# Substitutions in a Minibinder Against Ribose 5-Phosphate Isomerase B

The target was ribose 5-phosphate isomerase B from Streptomyces.

Target sequence: MSTIAIGSDDAGAAMKDALRDHLIAQGHEVKDYGSGEQEDYPDVAERVAMAVAGGRHERAVLVCGTGIGMAITANKVPGVRAAQIADAYSAERARKSNDAQIACFGARTLGIEHAKVCLDHWIASEFAGGRSLPKVRKIQEVEQRGLATYEEKSA

Starting binder sequence: QRAIRRFLIMRAVLELYASQGLSIEEAVRIFLAAVAEDEAEHPGDVDEDTDREVQEDIFQLVNYLRILDRR

Here is the predicted structure of the unmutated complex.
């Protein structure tokens, strides 16, 4: 199993630490990218998402106030699928259907114990393939069209 | 923190790669040169883990550039 990346901004620091310790107690190796010291949440999200896109980690966990900004920013990195998760069903489907490599949680919108339950469901889930595969490919195609359009305008 | 500084170097190298049409080899060479300059400017940050961390950063950089090239 590859090392799980984890990171947060200052608002997510306590939840990040609790989730890190939870994963370690379950036998996972965790690389902690920090709690936003000298960085803003988009900087942490970019650093972690780039590590995922670059193959350093199969999975990552990002925490901010709501998890939304982490997911928005991480999804700007080509090859990354990040999901903002607030319930156990979404946690399962984020991986099984959407093949999300990054789970994003909100420290102001979830209790720490609820976040642990969601994290456990997401960690226990793997991409199911099947009918989800062509849909994930369409997500990749949307990304590629956007990148191609941007490159045309920049040239 | 040294990992953040190396990430900022990596981001700058990605911008050069895109704008100047570098090969992956050239991008890695520029990354290593900039890391060497950073280490010279922060000698107290260099320890027994630094070489391994730099090798892991190179792995990440190369893989990411290969993803961008496959578009």
């Amino acid at each position: 199993m590859s090392t799980i990346a984890i990171g947060s901004d200052d608002a997510g620091a306590a939840m990040k630490d609790a989730l890190r310790d939870h994963l370690i107690a379950q036998g996972h190796e965790v690389k902690d990218y920090g709690s936003g010291e000298q960085e803003d949440y988009p900087d942490v999200a970019e650093r972690v998402a780039m590590a995922v896109a670059g193959g350093r980690h199969e999975r990552a966990v990002l925490v901010c106030g709501t998890g939304i900004g982490m997911a928005i920013t991480a999804n700007k990195v080509p090859g990354v699928r990040a999901a903002q998760i607030a319930d156990a069903y979404s946690a399962e489907r984020a991986r099984k259907s959407n093949d999300a490599q990054i789970a994003c949680f909100g420290a102001r919108t979830l209790g720490i114990e609820h976040a642990k339950v969601c994290l456990d469901h997401w960690i226990a889930s793997e991409f199911a393939g099947g009918r989800s595969l062509p849909k994930v490919r369409k997500i990749q195609e949307v990304e590629q069209r956007g990148l191609a359009t941007y490159e045309e305008k920049s040239a | 923190q040294r990992a953040i500084r190396r990430f900022l170097i990596m981001r700058a190298v990605l911008e050069l790669y895109a704008s100047q049409g570098l090969s992956i080899e050239e991008a890695v060479r520029i990354f290593l040169a900039a890391v060497a300059e950073d280490e010279a400017e922060h000698p107290g940050d260099v320890d027994e883990d630094t070489d391994r961390e730099v090798q892991e950063d190179i792995f990440q950089l190369v893989n990411y550039l290969r993803i961008l090239d496959r578009r």

None of these binders was made or assayed, and all structures and effects on binding are predictions.

## 1. I4R/Q60Y

Relative to the starting template, I4R/Q60Y was predicted to impair binding severely. In the binder's first helix, Ile4 had rested against target Arg47, while Gln60, in its third, had touched target Met50 and Ala51 and hydrogen-bonded to Arg56. The variant had no reliable binding mode. Charge repulsion at position 4 or crowding at position 60 could have been responsible.

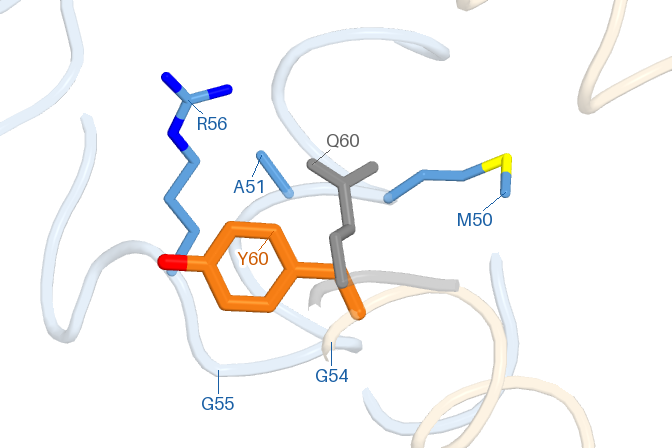
Q60Y near target Met50, Ala51 and Arg56, with the old side chain gray, the new one orange and target residues blue. In every panel, a dashed line is a polar contact in that particular model; the text counts only contacts that most of the models share.

## 2. Q60R

With Q60R alone, computed binding went down sharply, and the binder could not be placed with confidence. A neutral hydrogen-bond partner of target Arg56 had become a longer, positive side chain, which probably repelled that arginine.

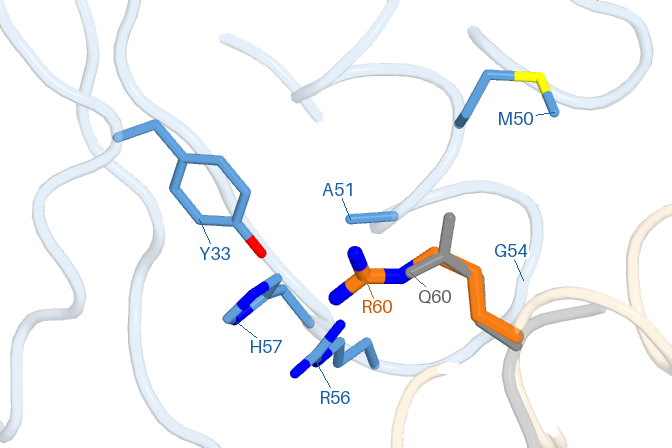
Q60R superimposed on the template's pose, near target Met50, Ala51 and Arg56.

## 3. I4V/F7Y

The I4V/F7Y variant was much less likely to bind, by the model. Binder Phe7 had lain against target Glu46, Arg47 and Met50, with Ile4 also meeting Arg47. Removing one carbon and adding one hydroxyl left no credible complex, suggesting a close fit at one or both positions.

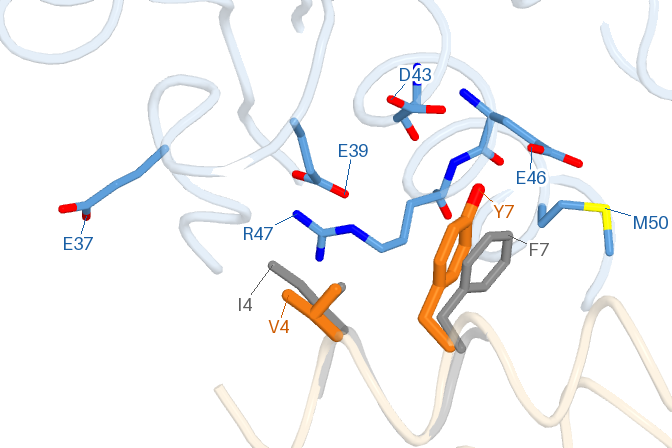
I4V/F7Y overlaid on the template's pose, beside target Glu39, Glu46, Arg47 and Met50.

## 4. F7Y/N63H

F7Y/N63H was predicted to destabilize the complex greatly, and no dependable pose emerged. Besides adding a hydroxyl to the ring at position 7, it replaced binder Asn63, which had hydrogen-bonded to the backbone of target Gly54. Suspicion again fell on tyrosine, although neither variant isolated its effect.

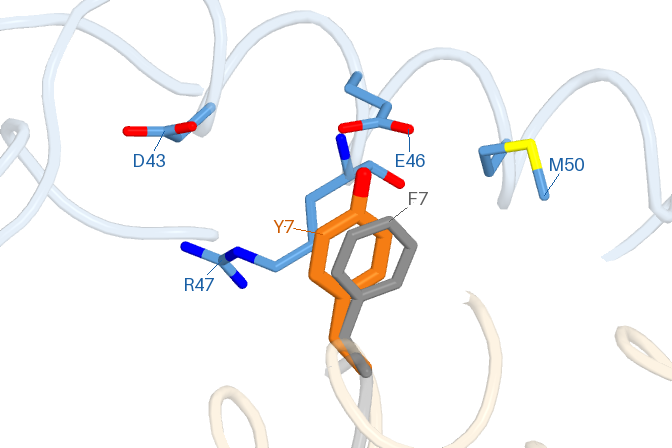
F7Y placed on the template's pose, near target Glu46, Arg47 and Met50.

## 5. Q1D/A18R

Q1D/A18R was predicted to improve binding and became the template. Gln1, at the binder's amino terminus, had only grazed target Gln38, and Ala18 in helix 1 had lacked a lasting partner. Neither new residue made a steady contact, so the interface did not explain the gain.

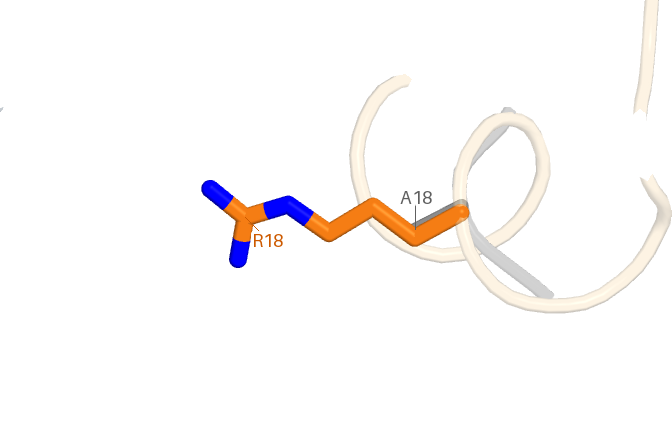
A18R, with no target residue near enough to show.

## 6. R11D/E56K

Computed binding went down steeply with R11D/E56K. The template had salt bridges from binder Arg11 to target Glu46 and from binder Glu56 to target Arg56. Reversing both binder charges presumably turned attraction into repulsion, and the model found no convincing arrangement of the two chains.

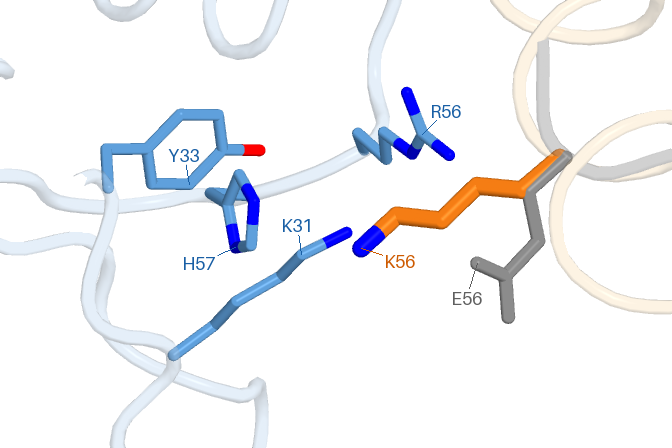
E56K superimposed on the template's pose, near target Lys31, Arg56 and His57.

## 7. R11P/L68K

R11P/L68K was predicted to diminish binding greatly, leaving the pose uncertain. Proline removed the binder's charged partner for target Glu46 and, lacking a backbone amide hydrogen, may have distorted helix 1. Lysine added a charge in helix 3, where Leu68 had brushed target Pro78. Their effects could not be separated.

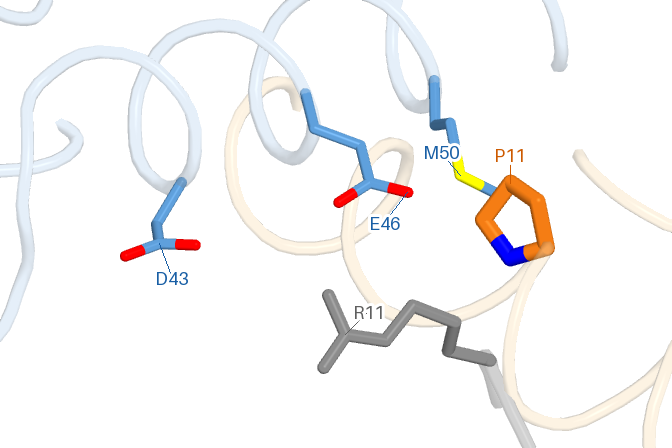
R11P overlaid on the template's pose, beside target Asp43, Glu46 and Met50.

## 8. F7A/R70A

By the model, F7A/R70A was far less likely to bind, and it gave no trustworthy pose. Alanine could hardly cover the surface of target Glu46, Arg47 and Met50 as binder Phe7 had. Since binder Arg70 had only skimmed target Gln144, the missing ring was the likelier cause.

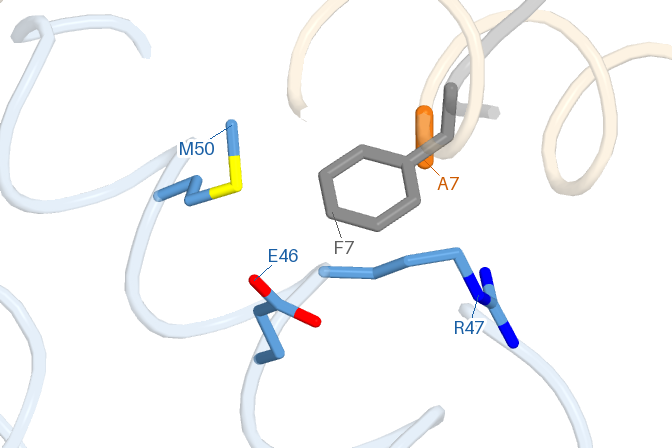
F7A beside target Glu46, Arg47 and Met50.

## 9. R2A

Computed binding went up with R2A, which was carried forward. Neither side chain at this position early in helix 1 steadily touched the target. Indeed, packing was lost between binder Leu14 and target Met50, and between binder Tyr64 and target Val77 and Pro78, leaving the improvement unexplained by contacts.

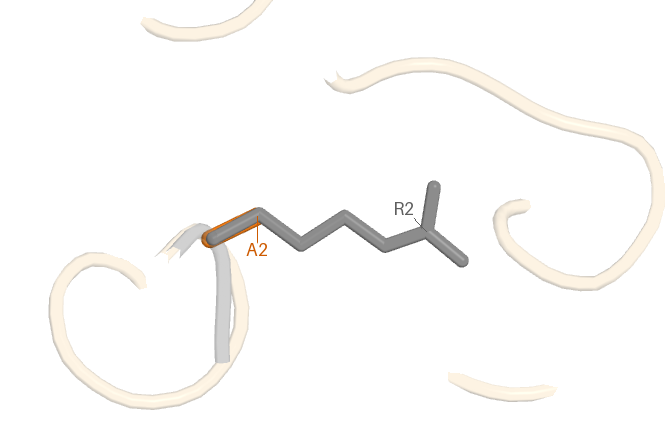
R2A, with no target residue within drawing range.

## 10. L14V/R71L

L14V/R71L was predicted to stabilize the complex and became the next template. At the binder's carboxyl terminus, Arg71 had leaned on target Gln144, whereas Leu71 also reached Pro78 and Leu147, a nonpolar surface that plausibly suited leucine. Binder Val14, like Leu14, only grazed target Met50.

Elsewhere, binder Arg18 gained a salt bridge to target Glu151, binder Glu53 a backbone hydrogen bond with target Arg56, and binder Gln60 renewed contact with target Met50. Neither substitution could be credited alone.

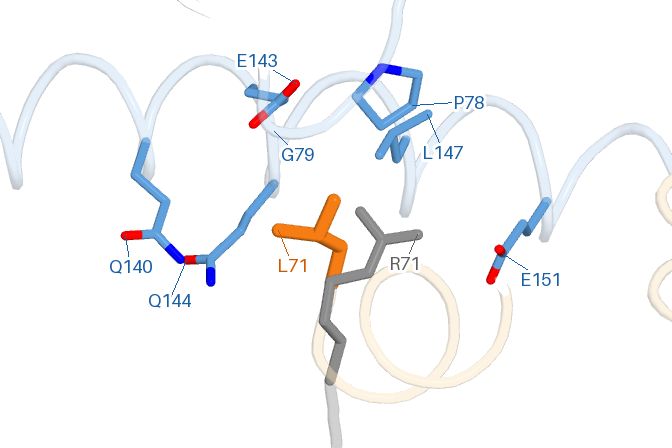
R71L among target Pro78, Gln144, Leu147 and Glu151.

## 11. Y64I/L68F

The pair Y64I/L68F was predicted to impair binding heavily. In helix 3, binder Tyr64 had spanned target Met50, Ala53, Val77 and Pro78, with Leu68 also against Pro78. Exchanging the aromatic and aliphatic character of these positions left no reliable complex, suggesting that shape mattered beyond hydrophobicity.

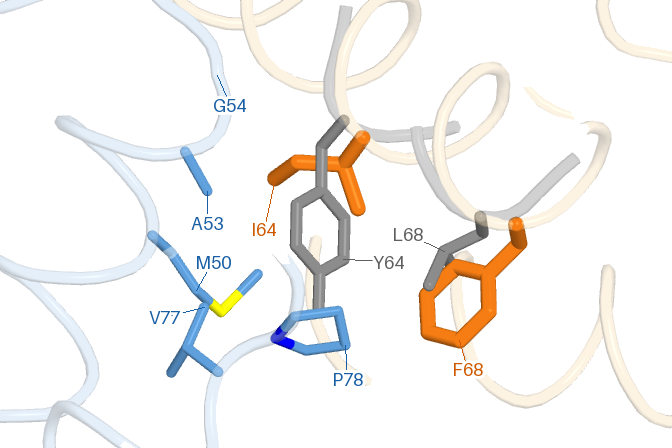
Y64I/L68F near target Met50, Ala53, Val77 and Pro78.

## 12. F59R

F59R left computed binding essentially unchanged, and the template was retained. Binder Phe59 had covered target Gly55, whereas Arg59 merely brushed Gly54, and binder Gln60 lost its packing against target Met50. The ring at this helix 3 position therefore appeared dispensable.

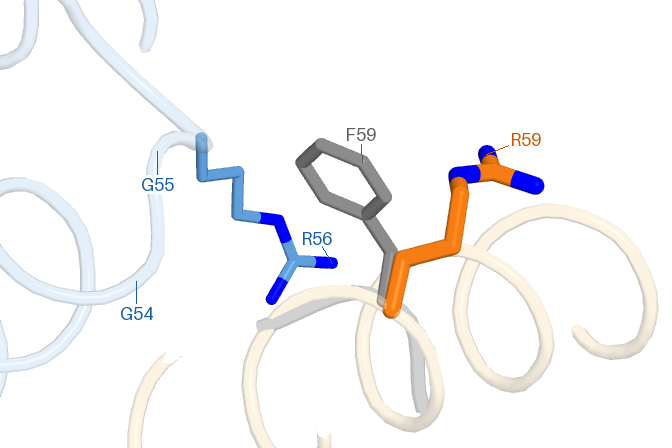
F59R beside target Gly54, Gly55 and Arg56.

## 13. M10F/E53T

With M10F/E53T, computed binding went far down. Binder Phe10 met target Met50 more fully than Met10 had, but Thr53 lacked Glu53's backbone hydrogen bond with target Arg56. Binder Glu56 acquired such a bond instead, while Ile4 left target Arg47 and Gln60 traded packing against target Met50 for Gly54. The added ring may have displaced its neighbors, or the lost negative charge may have mattered.

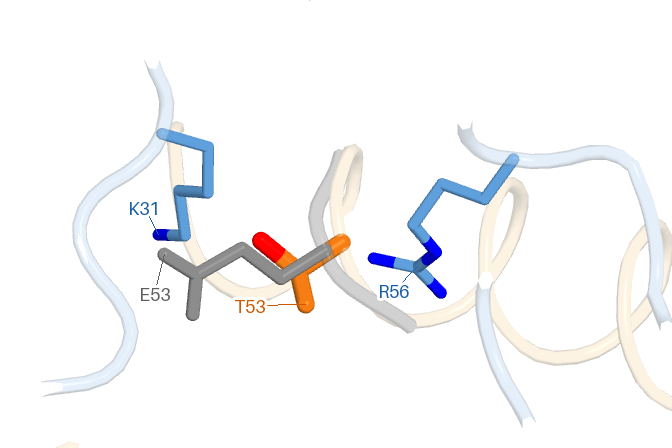
E53T near target Lys31 and Arg56.

## 14. Q60M/L68A

Q60M/L68A was predicted to destabilize the complex severely. Binder Met60 fitted against target Ala51, Gly54 and Arg56 but lacked glutamine's hydrogen bonds to Arg56 and the Met50 backbone. Ala68 no longer reached target Pro78. Binder Glu53, Phe59 and Ile67 also lost interactions, consistent with a loosening along helix 3.

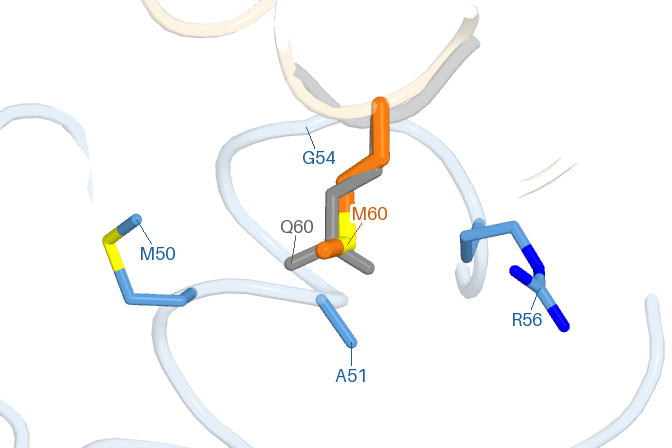
Q60M among target Met50, Ala51, Gly54 and Arg56.

## 15. N63Y

The single substitution N63Y made the design much less likely to bind, by the model. Tyrosine spread over target Ala53, Gly54 and Gly55 but gave up asparagine's hydrogen bond to the Gly54 backbone. Binder Glu53 lost its bond with target Arg56, and Gln60 and Ile67 their packing against target Met50 and Ala53, respectively. A small amide apparently suited this glycine-rich turn better than a bulky ring.

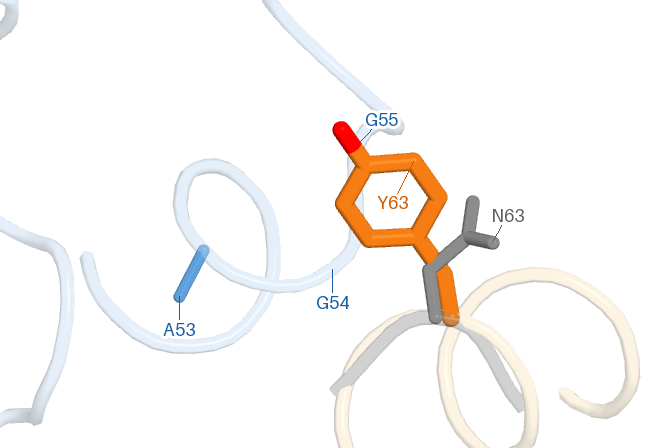
N63Y against target Ala53, Gly54 and Gly55.

## 16. D1L/F7E

D1L/F7E was predicted to diminish binding drastically, with no well-defined complex. Binder Asp1 had by now formed a backbone hydrogen bond with target Gln38, which might have survived a side-chain change. Glu7 was the more probable culprit, replacing the nonpolar ring with a negative charge beside target Glu46.

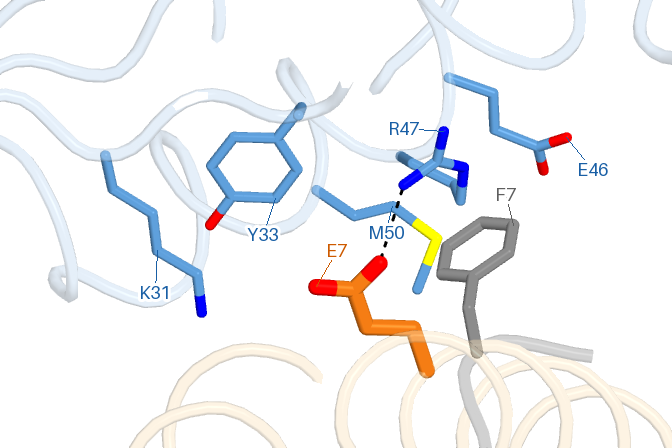
F7E near target Glu46, Arg47 and Met50.

## 17. F59T/N63Y

For F59T/N63Y, computed binding went down. Binder Tyr63 again lacked the hydrogen bond to target Gly54, which Thr59 scarcely touched. Binder Gln60 shifted its packing from target Met50 to Gly54, and Ile67 left target Ala53. The penalty was smaller than for N63Y alone, perhaps because removing Phe59, one helical turn away, made room for tyrosine.

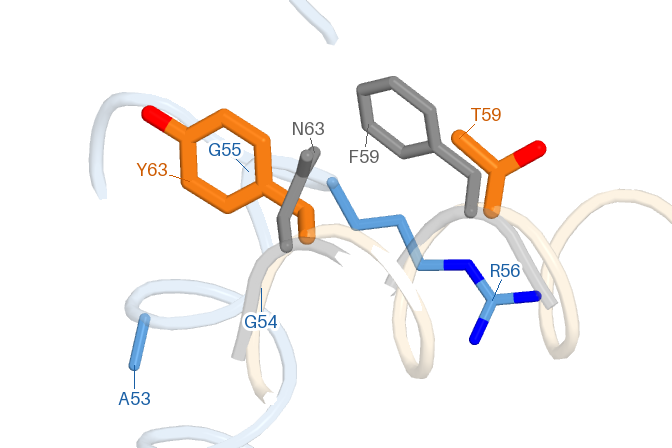
F59T/N63Y beside target Ala53, Gly54, Gly55 and Arg56.

## 18. R18L/E53D

R18L/E53D was predicted to impair binding greatly. Binder Leu18 could not keep the salt bridge to target Glu151, and the shorter Asp53 made only glancing contact with target Arg56. The binder shifted, and its Gln60 lost both packing and hydrogen bonding to target Met50. Either replaced residue might have helped hold the template in position.

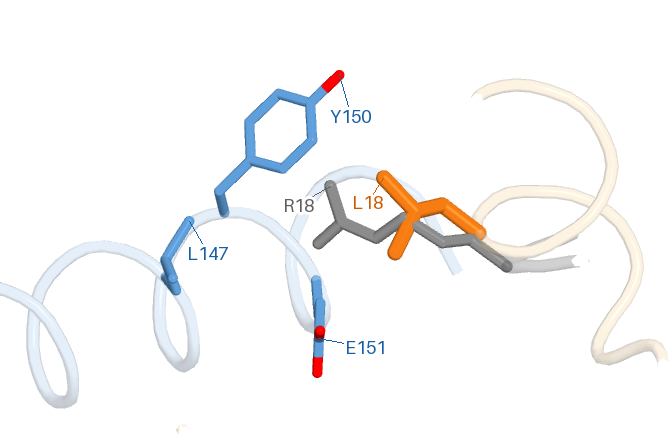
R18L near target Leu147, Tyr150 and Glu151.

## The best design and the target's preferences

The best design was variant 10, carrying Q1D/R2A/L14V/A18R/R71L. Together these substitutions were predicted to boost binding far above the start, with a confidently modelled interface.

Final binder sequence: DAAIRRFLIMRAVVELYRSQGLSIEEAVRIFLAAVAEDEAEHPGDVDEDTDREVQEDIFQLVNYLRILDRL

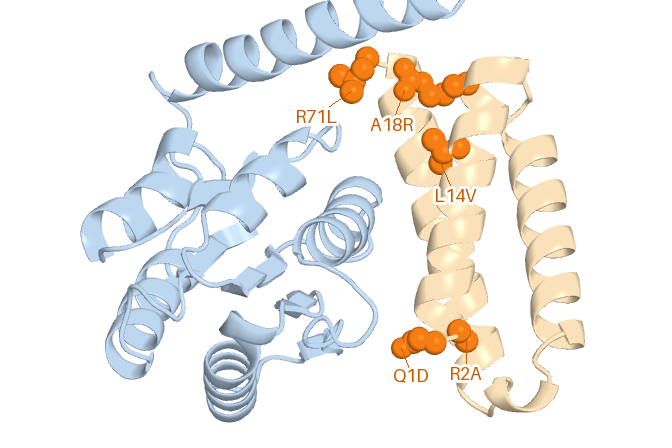
The final complex, with the target pale blue, the binder pale orange and side chains that differ from the start as orange spheres.

The predictions favored nonpolar side chains fitted around target Met50 and Pro78. The binder's Phe7 and Tyr64 supplied aromatic rings against Met50, flanked by Ile4 on target Glu39 and Arg47 and by Ile67 on target Ala53. Binder Leu68 and Leu71 covered target Pro78, with Leu71 extending to Leu147.

They also favored neutral amides at binder positions 60 and 63, able to hydrogen-bond to the target backbone, and complementary charges around them. Binder Arg11 and Arg18 paired with target Glu46 and Glu151, while binder Glu56 and Asp57 bridged to target Arg56, supported by a backbone hydrogen bond at Glu53.

Binder positions 2 and 59 tolerated the single changes tried. The clearest things to avoid, by the model, were arginine at 60 and tyrosine at 63. Paired substitutions further argued against reversing salt-bridge charges, putting proline in helix 1, or replacing the rings at 7 and 64.